A binder for this site on the DUF669 domain-containing protein faces a mixed chemical problem. A few hydrophobic side chains lie among amides and charges, with glutamates along a helix and arginines and lysines on nearby strands and loops. Covering the greasy parts means displacing water from their polar neighbors too, and those groups then need new partners.

Target sequence: MATINFNVSEVAPAEEFKPLPEGKYEAVISDSDVKATRAGNGSYIQLEFEVVSGEHKGRRLWGRYNVENTNREAVEIGRAQFSAVCQAAGVPNPHDTAELHNRTLVLSVRCKRRKDTDELENVISGYKPKETAAQPAAPVQQQPATAPWARK

Starting minibinder, 94 residues: SELRRAKERFIEILKVPGFDADEARAALQDTRAAYEKVKARLGARNPEAARRLDYLFDELDKELNMGDDALGQGEGYDALAEFFATLNEILALQ

Co-folded model of the target and the binder:
Amino acid sequence: MATINFNVSEVAPAEEFKPLPEGKYEAVISDSDVKATRAGNGSYIQLEFEVVSGEHKGRRLWGRYNVENTNREAVEIGRAQFSAVCQAAGVPNPHDTAELHNRTLVLSVRCKRRKDTDELENVISGYKPKETAAQPAAPVQQQPATAPWARK
Amino acid sequence: SELRRAKERFIEILKVPGFDADEARAALQDTRAAYEKVKARLGARNPEAARRLDYLFDELDKELNMGDDALGQGEGYDALAEFFATLNEILALQ
Repeated sequence: MATINFNVSEVAPAEEFKPLPEGKYEAVISDSDVKATRAGNGSYIQLEFEVVSGEHKGRRLWGRYNVENTNREAVEIGRAQFSAVCQAAGVPNPHDTAELHNRTLVLSVRCKRRKDTDELENVISGYKPKETAAQPAAPVQQQPATAPWARK
Repeated sequence: SELRRAKERFIEILKVPGFDADEARAALQDTRAAYEKVKARLGARNPEAARRLDYLFDELDKELNMGDDALGQGEGYDALAEFFATLNEILALQ
């Protein structure tokens, strides 16, 4: 038997009912965890984001980034996505996910309709620094990419 | 090879944060189409990999059709990793 220590009726289950409208949201990274994959062949980072301003303050979003695995292609994908978060958070080379905590960034959030249920859900489609960020950090959008058709 | 290039295009889509699941699904379908062109020849040389690859194409297609912008994260990560590993087994036969 267990005592309930909060008012259940005041806790809305309903964040599942109404996704965030599409747009940009200033958010803070409020938590992180590193979890093993089910097969034990890798791990992923989970970040929790909390919206910090505007009409939807307090809403939460999550990102998952597969950063370790025996499969190099999956790691390439996960690390690229995680790197984008780190740069937007102003911590481009963290050694521990705790370094990302309490960092603010701007999330681009979309709604996507699931084809099987016709329900809307949020996806994060981009990460950018908060607009007051110092300018000299902008390395290199041009670092081009260009080299790669290296190919085959 | 067409199959390798299709794989690389799929990877490039998945690298973008919050990738569009419909775009990713289309790239997966293109990869499958390229695989089908060589399946009889290369799959015969490794029938187990061919059967795993068919199953994994189906599983990833289902996840992307459901709007999964974190394909293979957490519990689903093993399928994505296994997909690339299996695809690479087939590509090594070229």

Every structure here is a prediction, and every binding outcome is computed from one, not measured. Each design modifies the running best, and its substitutions carry forward only if it scores above that sequence.

## Design 1

What happens with D22P in helix 2 and F84Q in helix 5? Predicted affinity falls sharply. Originally, binder D22 forms salt bridges with target K112 and K115, while binder F84 rests against target E73 and I77. The variant cannot be placed reliably on the target. Proline may disturb the helix and glutamine may forfeit hydrophobic packing, but their effects cannot be separated.

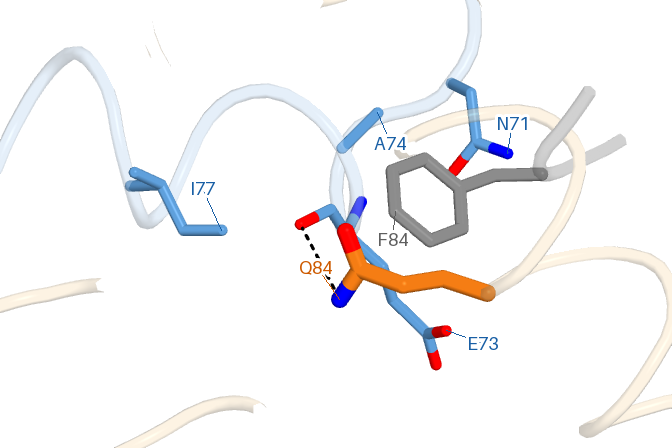
F84Q is shown near target N71, E73, A74 and I77, with the old side chain gray, the new one orange and target residues blue. Each close-up shows one of several predicted models, with close polar atoms joined by dashes; a bond that most other predictions lack is treated as absent in the text.

## Design 2

How does the loop substitution P17T fare? The predicted effect is neutral. Like proline, threonine lies against target Q81 and Y127. The binder shifts, its G18 gaining a backbone hydrogen bond with target S125 and its D20 losing a salt bridge with target K112. Such exchanges may roughly cancel.

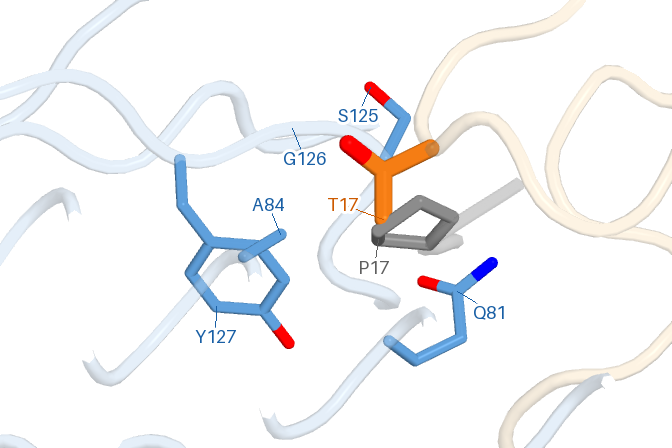
P17T is shown with target Q81, A84, S125, G126 and Y127.

## Design 3

What do A81V and A85E do in helix 5? They are predicted to strengthen binding greatly, giving a new running best. Binder V81 still packs against target N71, though without alanine's backbone hydrogen bond, while position 85 only grazes that residue before and after. Elsewhere, binder Q73 and Y77 gain hydrogen bonds to target R64 and N69, respectively. The bulkier valine may seat the helix better, but this pair alone cannot assign the credit.

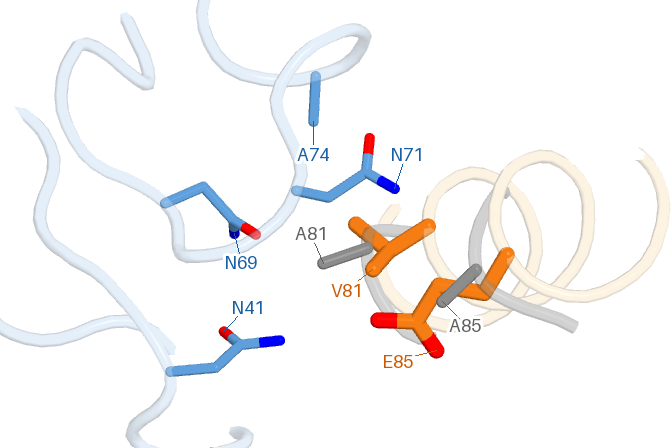
A81V and A85E appear beside target N41, N69, N71 and A74.

## Design 4

What follows from I11L in helix 1 and L80F in helix 5? The design scores far below the running best. Binder L11 still meets target E73 and I77, but binder F80 trades a glancing contact with target I77 for no consistent partner. The pose moves, and binder Q73 leaves target R64. Both substitutions remain hydrophobic, suggesting a problem of shape.

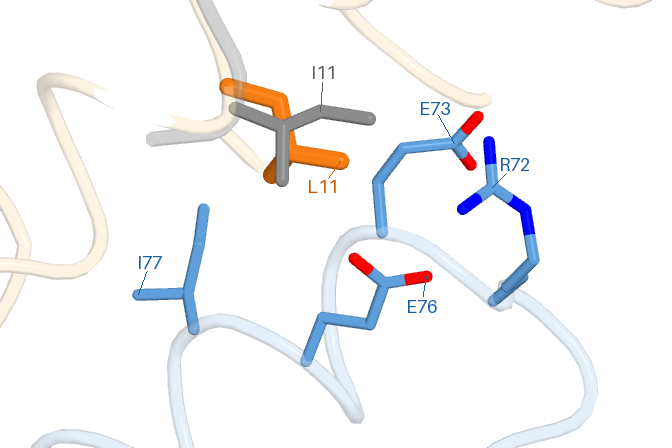
I11L is drawn with target R72, E73, E76 and I77.

## Design 5

What does G72M change in helix 4? Predicted affinity rises, and the substitution is kept. Methionine preserves glycine's backbone hydrogen bond to target N66 and also reaches target I77. That hydrophobic contact could help, as could methionine's greater tendency to form a helix.

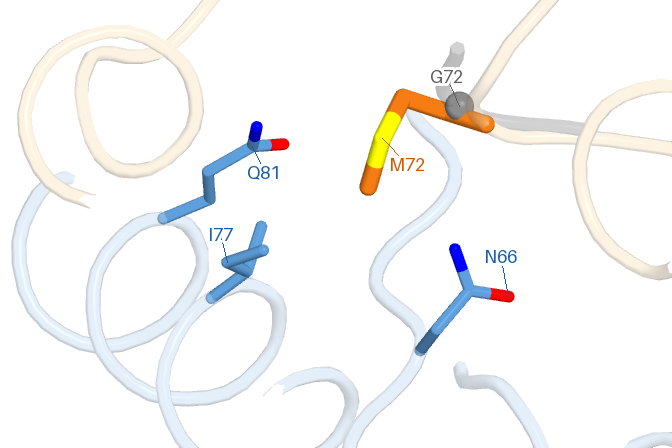
G72M is shown with target N66, I77 and Q81.

## Design 6

How does D78L in helix 5 compare? It is computed to be strongly unfavorable. Binder D78 forms a salt bridge with target R38, whereas leucine merely brushes target A39. Binder Y77 also loses its packing on target T37. This target loop appears to prefer a polar partner.

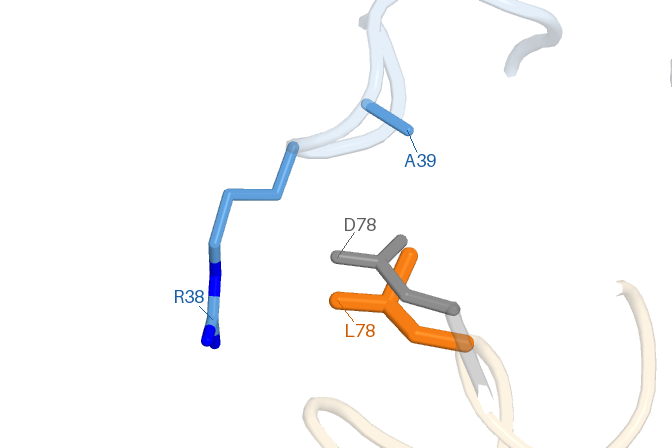
D78L appears beside target R38 and A39.

## Design 7

What comes of adding a loop side chain with G18N? The predicted effect is negative. Glycine's backbone hydrogen bond to target R110 gives way to asparagine packing against target I124. Glycine may suit this close approach to the target strands because it is small and permits unusual backbone angles.

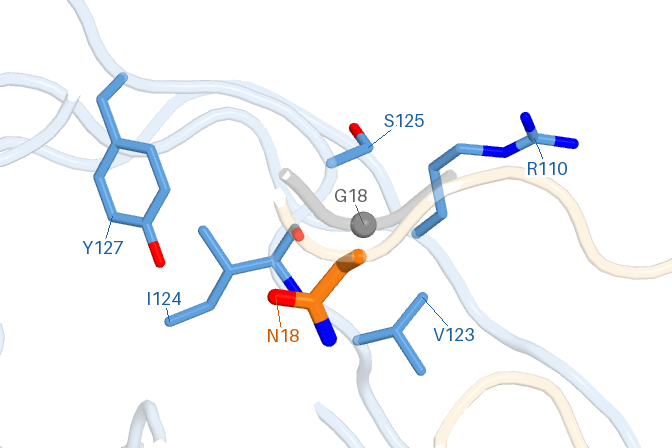
G18N is drawn with target R110, V123, I124, S125 and Y127.

## Design 8

What if D68S and D69N remove two charges from helix 4? The pair is computed to be favorable and joins the running best. Binder D69 sits near the similarly charged target E121, while its neutral replacement hydrogen-bonds to the backbone of target N122. Binder N65 also gains a backbone hydrogen bond with target K115.

These gains seem to outweigh position 68's lost salt bridges with target R110 and K112. Binder M72 also leaves target I77, so that contact appears dispensable.

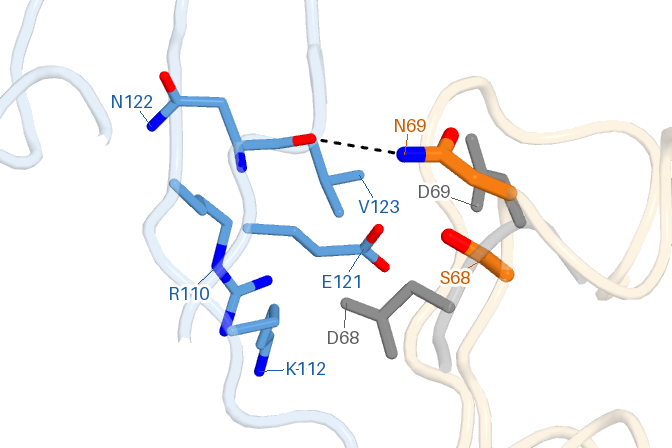
D68S and D69N are shown with target R110, K112, E121, N122 and V123.

## Design 9

What happens when N69D and V81A restore two starting residues? Predicted affinity falls. Binder D69 loses the hydrogen bond to target N122 and again faces target E121. Binder A81 still contacts target N71, but the neighboring binder Y77 and D78 lose a hydrogen bond and a salt bridge, respectively. Either reversal could contribute.

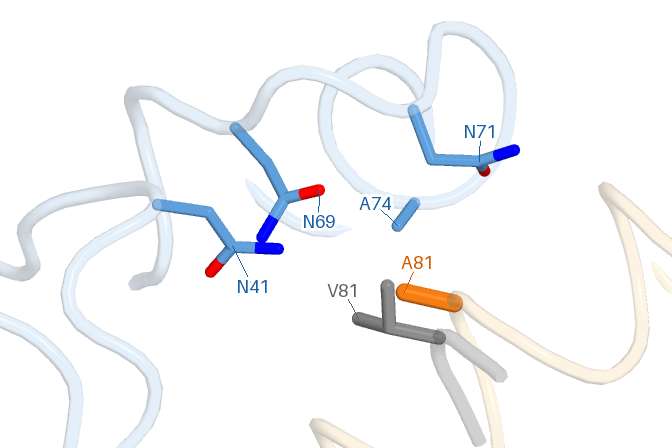
V81A appears with target N41, N69, N71 and A74.

## Design 10

How do the loop substitutions G18N and Q73Y fare together? They are predicted to weaken binding greatly. Binder N18 packs against target I124 in place of glycine's backbone hydrogen bond to it. Binder Y73 keeps contact with target R64 and bonds to its backbone, yet hydrogen bonds to target K115 and N122 disappear. G18N is unfavorable alone in design 7, so it probably accounts for some of the loss.

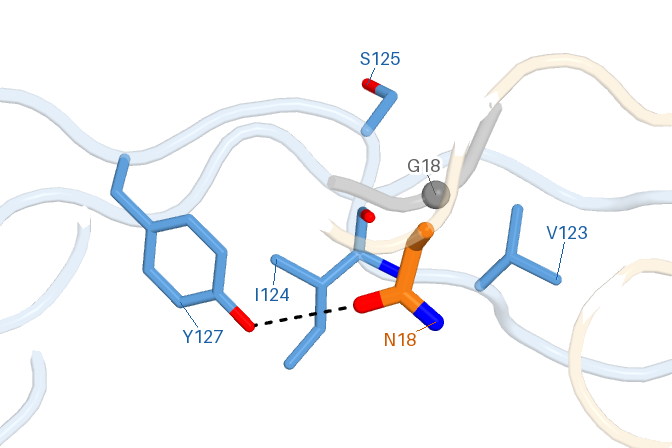
G18N is shown beside target V123, I124, S125 and Y127.

## Design 11

What about N69R in helix 4 with D78E in helix 5? The design scores level with the running best. Arginine keeps the hydrogen bond to target N122, adding a salt bridge with target E121 and packing on target V123. Glutamate exchanges the salt bridge to target R38 for packing there and a hydrogen bond to the backbone of target A39. Both may be neutral, or they may offset each other.

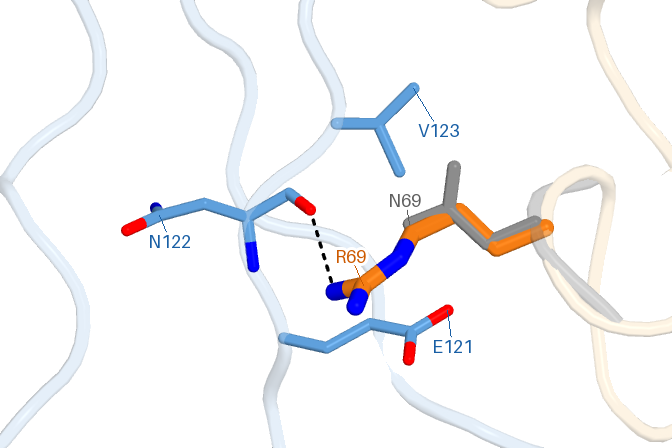
N69R is drawn with target E121, N122 and V123.

## Design 12

Where do N69F and the nearby loop substitution G74S lead? The predicted effect is strongly negative. Phenylalanine lies against target V123, but its ring cannot replace the hydrogen bond to target N122, and binder N65 loses hold of target K115. Binder S74 only skims target R38 and R64. Lost polar contacts are a plausible cause, although replacing glycine could also strain the loop.

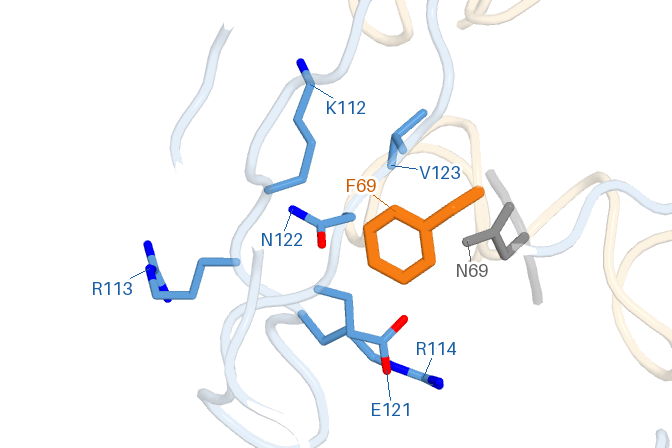
N69F appears with target K112, R113, R114, E121, N122 and V123.

## Design 13

Does shortening an acid in helix 5 with E75D matter? Predicted affinity is essentially unchanged. Aspartate retains the salt bridge with target R38 while losing glutamate's packing against it, suggesting that the extra length adds little.

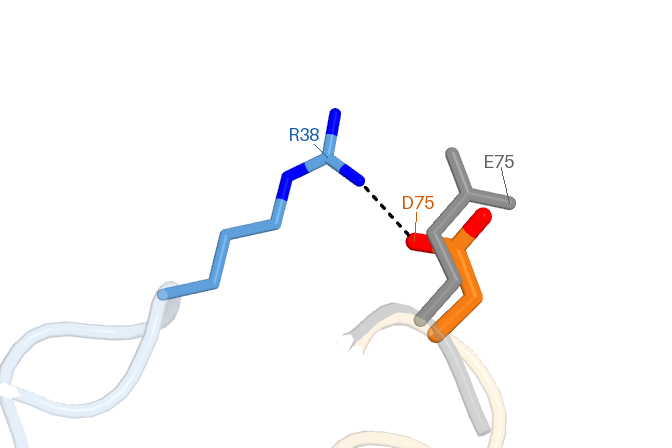
E75D is shown beside target R38.

## Design 14

What is the effect of Y77F and N88K in helix 5? The pair is computed to be neutral. Without its hydroxyl, the binder ring loses a hydrogen bond to target N69 but packs there, staying against target N66 and A74. Lysine gives up asparagine's hydrogen bond to target E73. Neither bond seems essential in this setting.

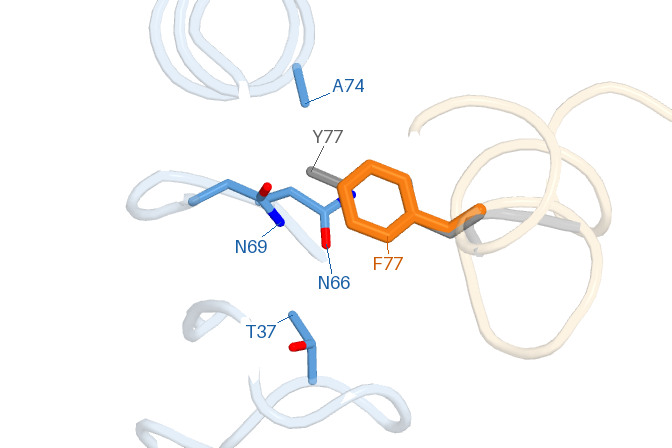
Y77F is drawn with target T37, N66, N69 and A74.

## Design 15

How do two loops respond to V16I and Q73S? Predicted binding stays about the same. Either residue at binder position 16 makes only slight contact with target Q81, and serine meets target R64 as glutamine does. The similar contacts fit the similar outcome.

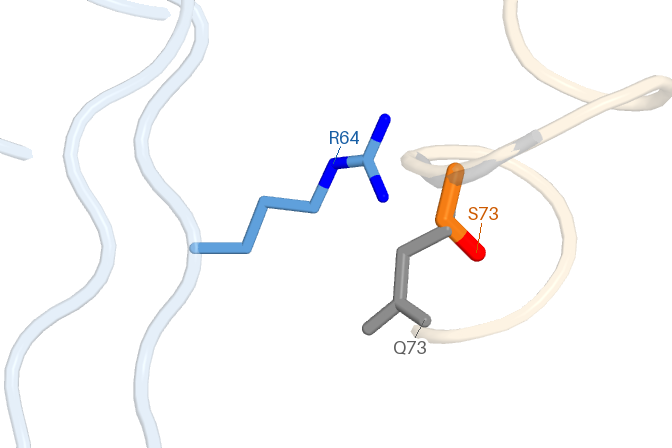
Q73S appears beside target R64.

## Design 16

What does P17L do in the loop after helix 1? Predicted affinity drops steeply. Leucine keeps proline's contacts with target Q81 and Y127 and adds target S125. However, two backbone hydrogen bonds vanish, from binder G18 to target I124 and from binder N65 to target K115. The larger side chain may gain packing at the expense of backbone alignment.

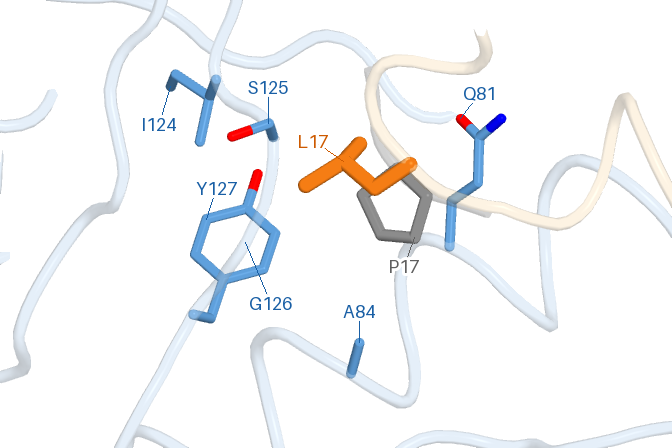
P17L is shown with target Q81, A84, I124, S125, G126 and Y127.

## Design 17

How does L14M in helix 1 combine with D20F in the following loop? The combination is computed to be highly unfavorable. Methionine retains leucine's contacts with target I77 and Q81, while phenylalanine loses aspartate's faint contact with target K112 and finds no lasting partner. These local changes explain little, but the binder also shifts and loses hydrogen bonds to target K115 and N122.

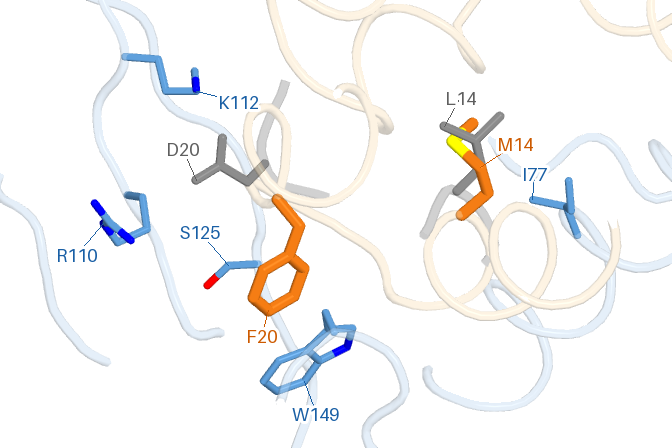
L14M and D20F appear with target I77, R110, K112, S125 and W149.

## Design 18

What results from P17N in the loop and Y77F in helix 5? The design scores far below the running best. Binder N17 leaves target Q81 for target A84 and hydrogen-bonds to the backbone of target Y127. In the shifted pose, binder F77 retains only target N66, and the backbone pairings with target I124 and K115 are lost. Since design 14 tolerates Y77F, P17N is the likelier cause, though it is not tested alone.

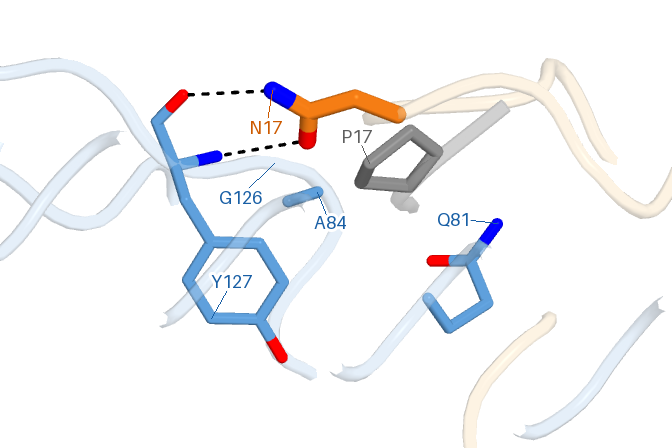
P17N is shown with target Q81, A84, G126 and Y127, with the old binder laid onto the new pose.

## The overall best

Design 8 is the overall best, carrying D68S, D69N, G72M, A81V and A85E. It scores far above the start, and its interface is predicted with confidence.

Final sequence: SELRRAKERFIEILKVPGFDADEARAALQDTRAAYEKVKARLGARNPEAARRLDYLFDELDKELNMGSNALMQGEGYDALVEFFETLNEILALQ

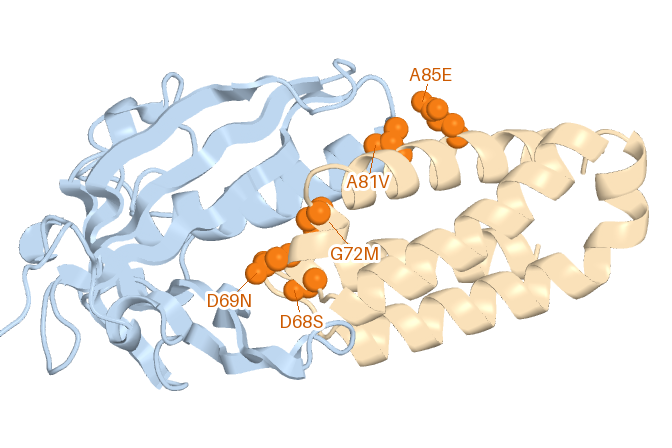
The whole final complex shows the target in pale blue and the binder in pale orange, with side chains that differ from the start as orange spheres.

## What this target wants

The predictions favor a hydrophobic patch of binder I11, L14 and F84 around target I77, with an aromatic ring at binder position 77 against target N66 and A74. They also favor methionine at binder position 72 and probably valine at 81, although valine is never tested alone.

Around that patch, the favored contacts are polar. Acids at binder positions 75 and 78 suit the loop bearing target R38. Binder position 69 does best with a hydrogen-bond donor, asparagine or arginine, for the backbone of target N122. Proline at binder position 17, where threonine is also tolerated in the starting design, and glycine at 18 go with backbone pairing to target I124, while binder N65 pairs with target K115.

The predictions argue against leucine at binder positions 17 and 78 and asparagine at 18. Paired substitutions also cast doubt on asparagine at 17 and on aspartate or phenylalanine at 69. Above all, they disfavor extra side-chain packing that comes at the cost of the backbone hydrogen bonds.